Engineer: A lysine stands beside a hydrophobic patch on the helices of our target, the Lj965 prophage protein from Lactobacillaceae.

The target sequence is: MRKEDKLRKKQAKIEIRYLLIEYKKAMQRAWHTRSDQDLGRVAIMEIVLPFKLRLAEIQLNAVATAYKKTIHFDFGDLKKEYGGV

The starting antibody Fv is: VH: QVQLQQSGPRLVRPSQTLSLTCAISGDSISSGLVLWSWIRQSPSRGLEWLGRTSVRLEGFNDYAVSVKSRITVNPDTSRNQFTLQLNSVTPEDTALYYCARAKVSVGRSFRFYVDYWGQGTLVTVSS VL: QSALTQPASVSGSPGQSITISCTGTSSDVGNLDGINWYQQHPDKAPKVLLYEVSKRPSGVSSRFSGSKSGNTASLTISGLQAEDQADYHCSSEAPSSPYVFGGGTKLTVL

Predicted structure:
Amino acid sequence: MRKEDKLRKKQAKIEIRYLLIEYKKAMQRAWHTRSDQDLGRVAIMEIVLPFKLRLAEIQLNAVATAYKKTIHFDFGDLKKEYGGV
Amino acid sequence: QVQLQQSGPRLVRPSQTLSLTCAISGDSISSGLVLWSWIRQSPSRGLEWLGRTSVRLEGFNDYAVSVKSRITVNPDTSRNQFTLQLNSVTPEDTALYYCARAKVSVGRSFRFYVDYWGQGTLVTVSS
Amino acid sequence: QSALTQPASVSGSPGQSITISCTGTSSDVGNLDGINWYQQHPDKAPKVLLYEVSKRPSGVSSRFSGSKSGNTASLTISGLQAEDQADYHCSSEAPSSPYVFGGGTKLTVL
């Protein structure tokens, strides 16, 4: 694997982790506050998150295809791991 | 190229409803990474965000506290447009009204910034 | 009262660099990581210059740069040109509103 591909894969994983951690924080906050703004922020994240996860999956699959592997994210599995309260 | 084209009356009487329309070209109102917004500008208050909507969540509307009791923002997917209705207007609602598209930031962020503005509609509220 | 404070006006000569500040006035605007900057010429709609402090959309000149320190965000315009004469607005996310705008700064090019 080229150095550029290794860096790209690492960056994609860091971005996924950061997004899911921020989503978990937002869900915990909305659970406690029940405010319209906090609930609205979670709703917006739920619109955005599948698209950002899909972009990361495409980037990871491009690297994995060079090594004859295919990687697929299931948003439900990732949400279960990071989105629990 | 995304363009936001505004229309609506330029003079509204006190206590009536201000109604503006924003037609979208070069993009779909159903686009997933954007929020459709209304912002107004006046000499006394500067730029003031009023509200935003997304058709990707049924019933989703997010309104500024200052107008929440009087505002409605409605998407119309069949016409690729969205509207502002502001009820019970007073002269304090006199302003230049903009529709806007807010785009999600790239990378590891859920924040939005406005990347396209309509041409603006100056609405005067007077007797 | 805006939670974001900008100077009412700044001025500079062609070729110089100028800085416009945007100061958060409390916990309402957080740490300013979400500060955006908009340019507005007379009788025209605003146009985005920077988002998330320093990120530049495609088509925006590299003469525009952004930074933050403490509770103050800064827009720097290098190589000042006559066409830079405009109003400049900062904005940020806040608990009460997803978009809080500063009062705006009028830049005069001498």

How do they meet?

Analyst: That lysine, Lys52, hydrogen-bonds to the CDR-H3 backbone. The heavy loops cover Ala43, Ile44, Ile47, Val48 and Phe51, while CDR-L3 meets Gln37 and Arg41. Target residues have no prefix, H: and L: mark the antibody chains, and numbering is sequential along each. Every structure and shift in binding here comes from computation, not measurement.

Engineer: What happens with H:G32H, H:R56W and H:S105G?

Analyst: H:Gly32 grazes Ile47 and Phe51, H:Arg56 rests on Phe51, and the H:Ser105 backbone bonds to Lys52. The mutant is inferior to the start by the score, with no reliable pose. Two added rings may crowd Phe51.

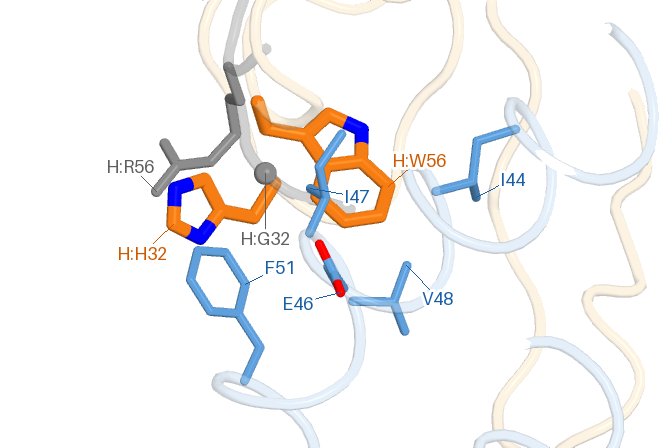
H:R56W and H:G32H are overlaid on the starting pose near Ile47 and Phe51, with old side chains gray, new ones orange and target residues blue. Here and below, any dashes link polar atoms that lie close in one sampled model; a bond that most other predictions lack is treated as absent in the text.

Engineer: And H:V104I, H:G107N and H:F112N?

Analyst: H:Val104 touches Val48, the H:Gly107 backbone bonds to Lys52, and H:Phe112 covers Ile44 and Val48. By the score, this is inferior. Its placement is uncertain, but replacing phenylalanine with a small amide plausibly uncovers hydrophobic surface.

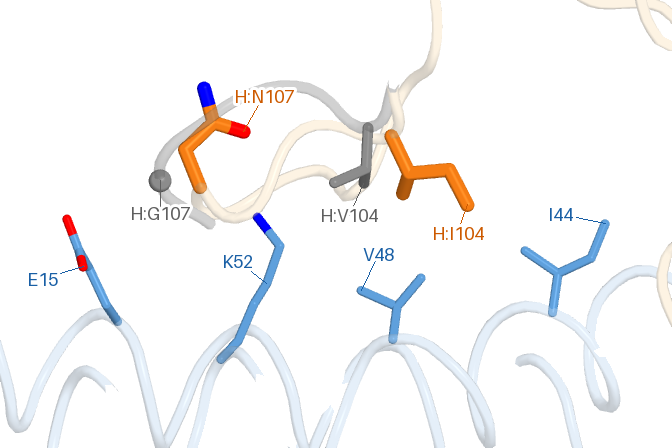
H:V104I and H:G107N are laid onto the starting pose beside Val48 and Lys52.

Engineer: What about H:G32T, L:P95A and L:S97N?

Analyst: The glycine sits by Ile47 and Phe51, while Gln37 bonds to the L:Pro95 backbone and brushes L:Ser97. The combination is inferior by the score, and no dependable structure explains why.

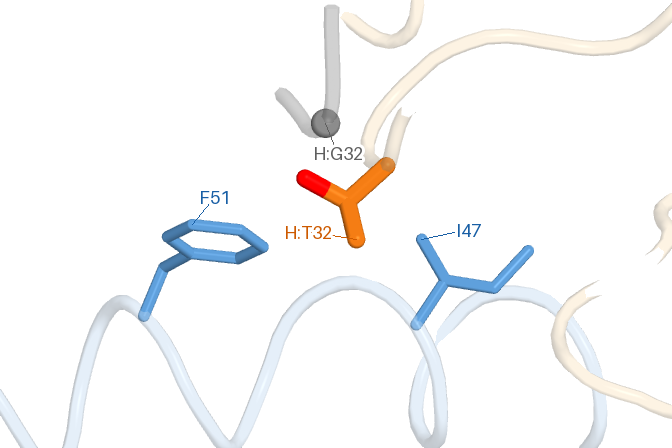
H:G32T appears with Ile47 and Phe51.

Engineer: How do H:F112Y, L:S96D and L:S97T fare?

Analyst: H:Phe112 lies against Ile44 and Val48, and both serines meet Gln37, L:Ser96 through a backbone hydrogen bond. This mutant is inferior by the score. Its pose is unresolved, though a tyrosine hydroxyl could be costly to bury against aliphatic side chains.

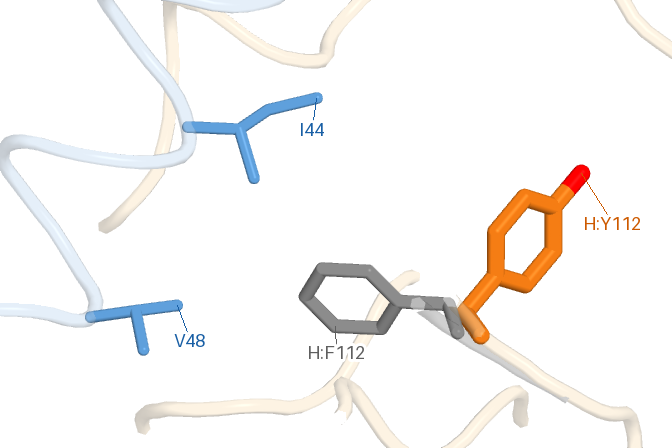
H:F112Y is superimposed on the starting pose by Ile44 and Val48.

Engineer: Suppose H:F60M comes with L:S96G?

Analyst: H:Phe60 covers Ala43 and Ile44, and L:Ser96 has that bond to Gln37. The pair is inferior by the score, without a trustworthy pose. Losing a flat ring or loosening CDR-L3 with glycine could be responsible.

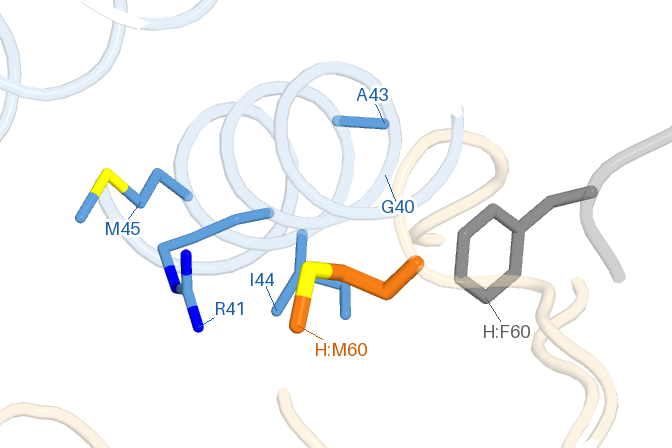
H:F60M is set on the starting pose near Ala43 and Ile44.

Engineer: What of H:R56K, H:L57W and L:S97T?

Analyst: H:Arg56 contacts Phe51, H:Leu57 nestles against Ala43 and Ile47, and L:Ser97 skims Gln37. By the score the result is inferior. No clear arrangement emerges, but tryptophan may be too large for the leucine's place.

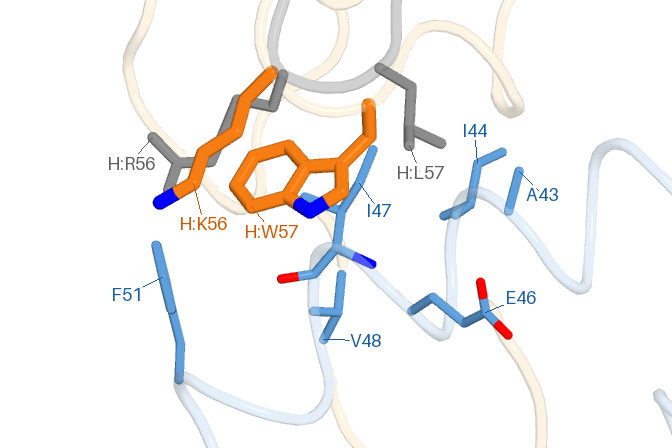
H:L57W and H:R56K are overlaid on the starting pose by Ala43, Ile47 and Phe51.

Engineer: And H:L35M, H:F60W and H:G107K?

Analyst: H:Leu35 and H:Phe60 share Ile44, the latter also touching Ala43, and H:Gly107 bonds to Lys52. This set is inferior by the score. The geometry is uncertain, so repulsion between the new lysine and Lys52 is only a possibility.

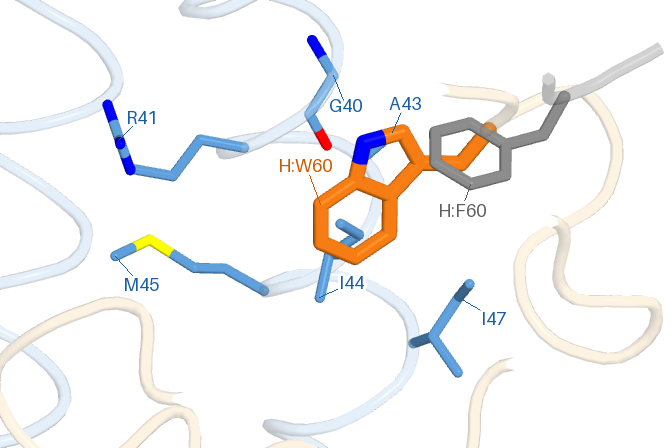
H:F60W is laid onto the starting pose near Gly40, Ala43 and Ile44.

Engineer: Where do H:G107Y, H:S109Q and L:S97T land?

Analyst: H:Gly107 and H:Ser109 both hold Lys52 through their backbones, and L:Ser97 lightly meets Gln37. The mutant is inferior by the score and cannot be placed reliably. Glycine may allow a turn that other residues strain.

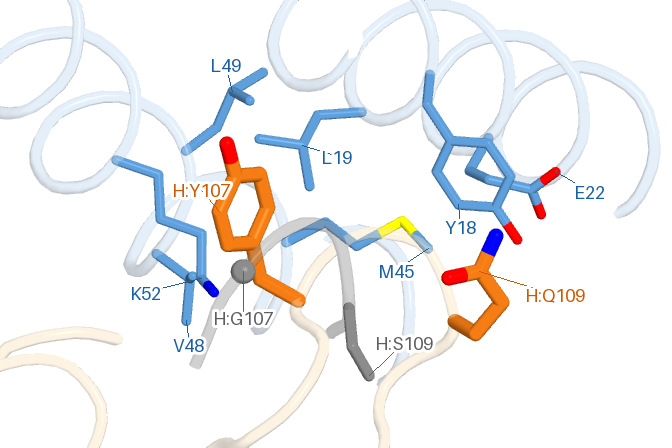
H:G107Y and H:S109Q are set on the starting pose near Leu19 and Lys52.

Engineer: What if H:G107N accompanies H:R108D?

Analyst: Next to the glycine's bond with Lys52, H:Arg108 leans on Glu15 and Tyr18. By the score, the pair is inferior. There is no firm pose, but aspartate might repel Glu15, or the loop might miss its glycine.

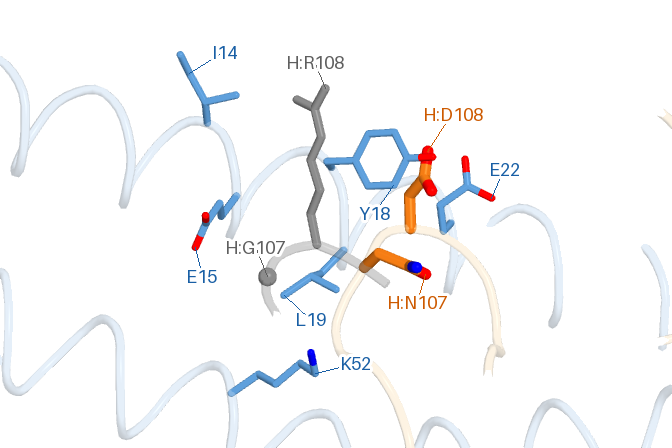
H:R108D and H:G107N are superimposed on the starting pose by Glu15, Tyr18 and Lys52.

Engineer: How about H:G32M, H:L35V and H:F110H?

Analyst: H:Gly32 borders Ile47 and Phe51, H:Leu35 touches Ile44, and H:Phe110 sits among Leu19, Glu22, Met45, Val48 and Leu49. This is inferior by the score, with an unsettled pose. Polar histidine probably suits that largely hydrophobic pocket poorly.

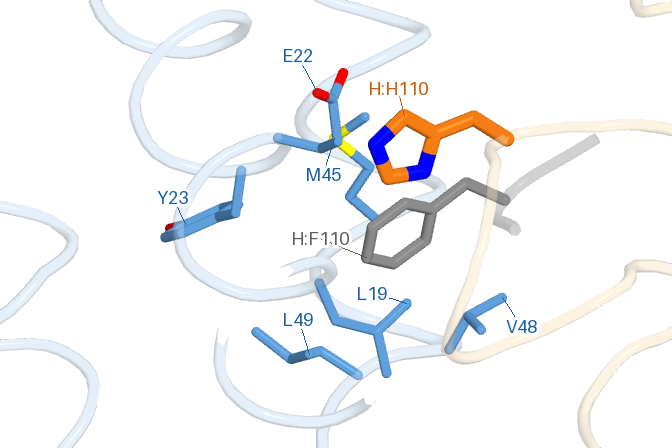
H:F110H is overlaid on the starting pose among Leu19, Met45, Val48 and Leu49.

Engineer: And H:S54A with H:V104L?

Analyst: H:Ser54 grazes Ile47, and H:Val104 rests on Val48. The mutant is far superior by the score and becomes the current lead. H:Ala54 still only grazes Ile47, whereas H:Leu104 spans Val48, Phe51 and Lys52. H:Leu35 loses its packing against Ile44. Leucine's longer reach is a plausible explanation, though neither edit is tested alone.

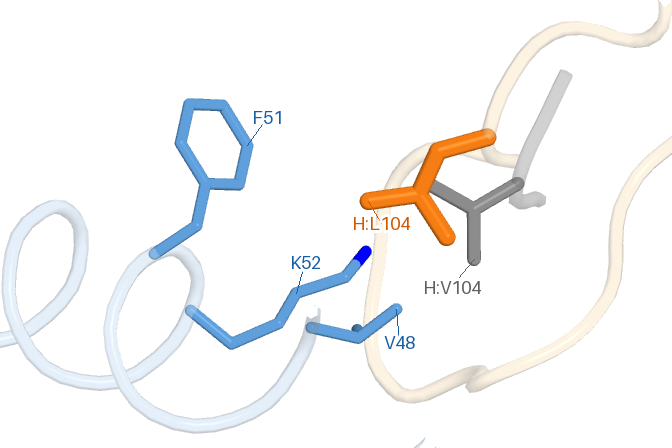
H:V104L appears with Val48, Phe51 and Lys52.

Engineer: From that lead, what do H:L104M and H:F110L do?

Analyst: H:Leu104 has those contacts, and H:Phe110 occupies the pocket around Leu19 and Met45. By the score this mutant is far inferior, and it lacks a credible pose. Leucine may underfill the pocket, and flexible methionine may pack less snugly.

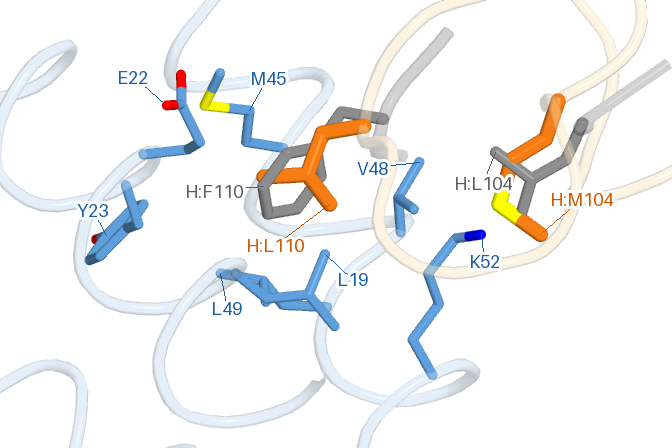
H:F110L and H:L104M are shown with Leu19, Met45, Val48 and Lys52.

Engineer: What about H:R108P, H:S109N and L:P95S?

Analyst: H:Arg108 contacts Glu15 and Tyr18, H:Ser109 bonds to Lys52, and L:Pro95 now just brushes Arg29. The trio is superior by the score and carries forward. H:Pro108 keeps Glu15, H:Asn109 keeps the backbone bond, and L:Ser95 skims Arg29, Gln37 and Arg41. Elsewhere, H:Leu35 regains Ile44 and the L:Ala94 backbone gains a bond to Arg41. Proline may steady CDR-H3, but the contributions cannot be separated.

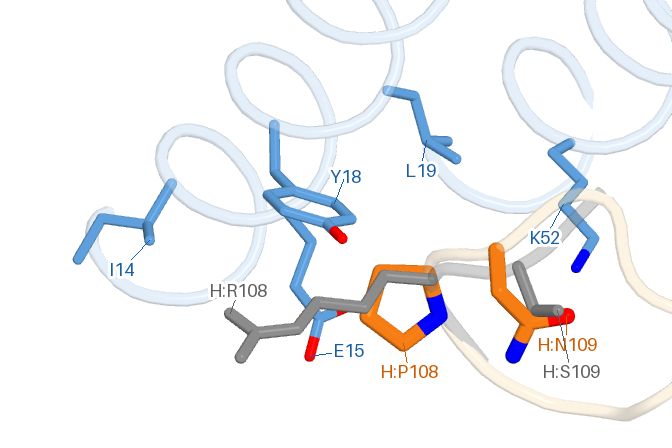
H:R108P and H:S109N appear beside Glu15, Tyr18 and Lys52.

Engineer: How do H:A54L, H:F60L and H:G107R compare?

Analyst: H:Ala54 lies near Ile47, H:Phe60 covers Gly40, Ala43 and Ile44, and H:Gly107 bonds to Lys52. Against the current lead, this is far inferior by the score. With no reliable structure, the suspects include crowding at Ile47, the lost ring and positive charge beside Lys52.

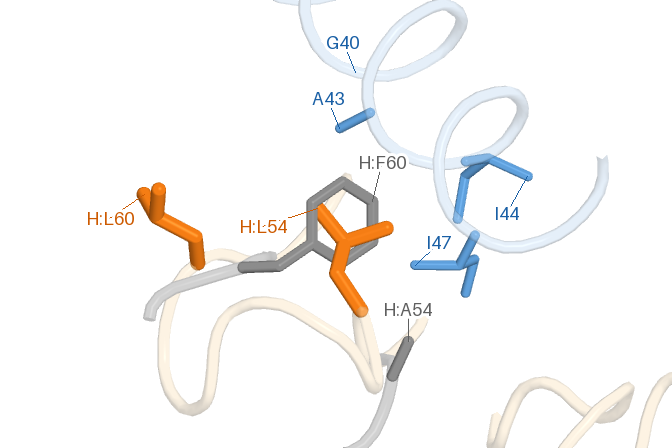
H:F60L and H:A54L are laid onto the lead's pose by Gly40, Ala43, Ile44 and Ile47.

Engineer: And H:L104E with H:N109S?

Analyst: H:Leu104 contacts Val48, Phe51 and Lys52, and the H:Asn109 backbone bonds to that lysine. The pair is inferior by the score. H:Glu104 still meets Val48 and forms a salt bridge with Lys52, but gives up Phe51. H:Ser109 loses the backbone bond, only brushing Leu19, Val48 and Lys52. The charge pair apparently fails to repay those losses.

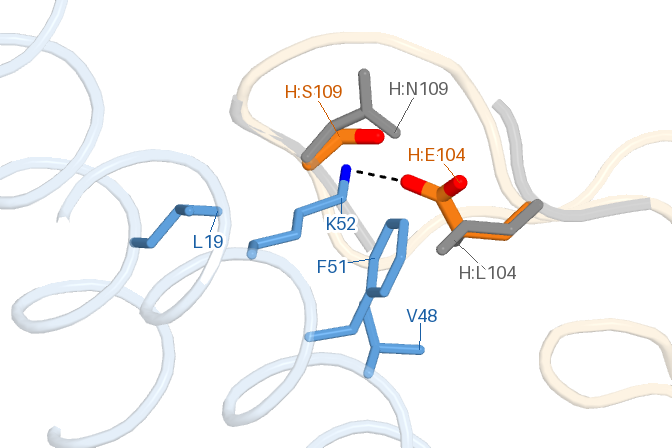
H:L104E and H:N109S are shown with Leu19, Val48, Phe51 and Lys52.

Engineer: What happens with H:V114I, L:I35V and L:S95N?

Analyst: Neither H:Val114 nor L:Ile35 touches the target consistently, and L:Ser95 skims Arg29, Gln37 and Arg41. By the score the mutant is superior, making it the current lead. L:Asn95 gains a backbone hydrogen bond to Arg41, while the other two still make no lasting contact. That bond may help, as may altered packing within the antibody.

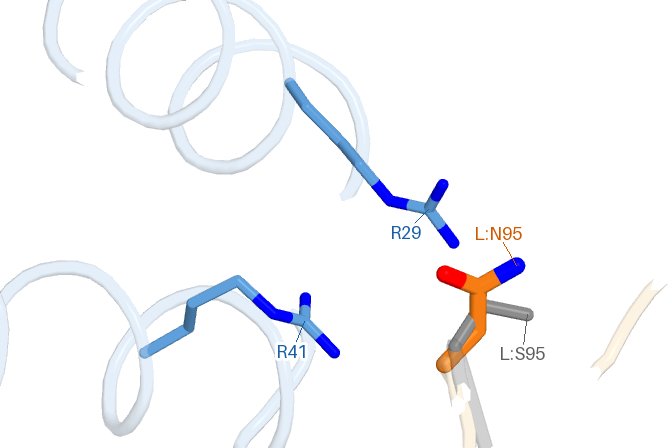
L:S95N appears with Arg29 and Arg41.

Engineer: Which design is best overall?

Analyst: This one, which is far superior to the start by the score, with moderate confidence in its predicted interface. Relative to the start, it carries H:S54A, H:V104L, H:R108P, H:S109N, H:V114I, L:I35V and L:P95N.

Its sequence is: VH: QVQLQQSGPRLVRPSQTLSLTCAISGDSISSGLVLWSWIRQSPSRGLEWLGRTAVRLEGFNDYAVSVKSRITVNPDTSRNQFTLQLNSVTPEDTALYYCARAKLSVGPNFRFYIDYWGQGTLVTVSS VL: QSALTQPASVSGSPGQSITISCTGTSSDVGNLDGVNWYQQHPDKAPKVLLYEVSKRPSGVSSRFSGSKSGNTASLTISGLQAEDQADYHCSSEANSSPYVFGGGTKLTVL

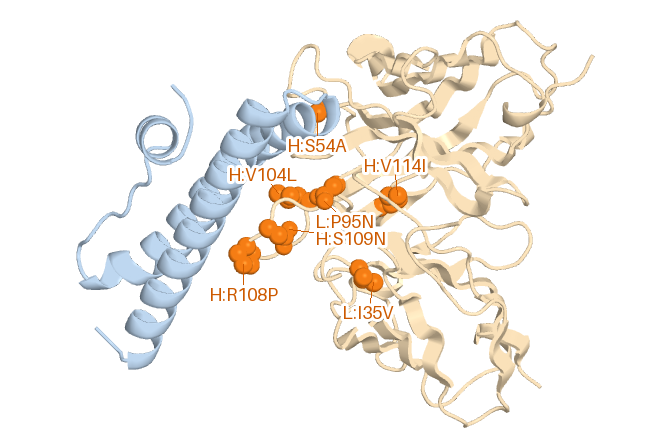
The final complex shows the target in pale blue and the binder in pale orange, with side chains that differ from the start as orange spheres.

Engineer: So what does this target want from a binder?

Analyst: The predictions favor a well-fitted hydrophobic center. H:Phe110 fills the pocket of Leu19, Met45, Val48 and Leu49, while H:Phe60 and H:Phe112 lay rings over Ala43, Ile44 and Val48. H:Leu104 reaches from Val48 to Phe51 and Lys52, with H:Leu33, H:Leu35 and H:Leu57 adding aliphatic cover nearby.

Around that center, they favor backbone hydrogen bonds: H:Ser105, H:Gly107 and H:Asn109 to Lys52, and L:Ala94 and L:Asn95 to Arg41. Salt bridges join L:Glu93 to Arg41 and H:Lys68 to Asp36.

They disfavor mutants that replace those phenylalanines, give H:Gly32 or H:Gly107 a side chain, or put a negative charge in place of H:Leu104. Because every mutant combines edits, each single-position preference remains an inference.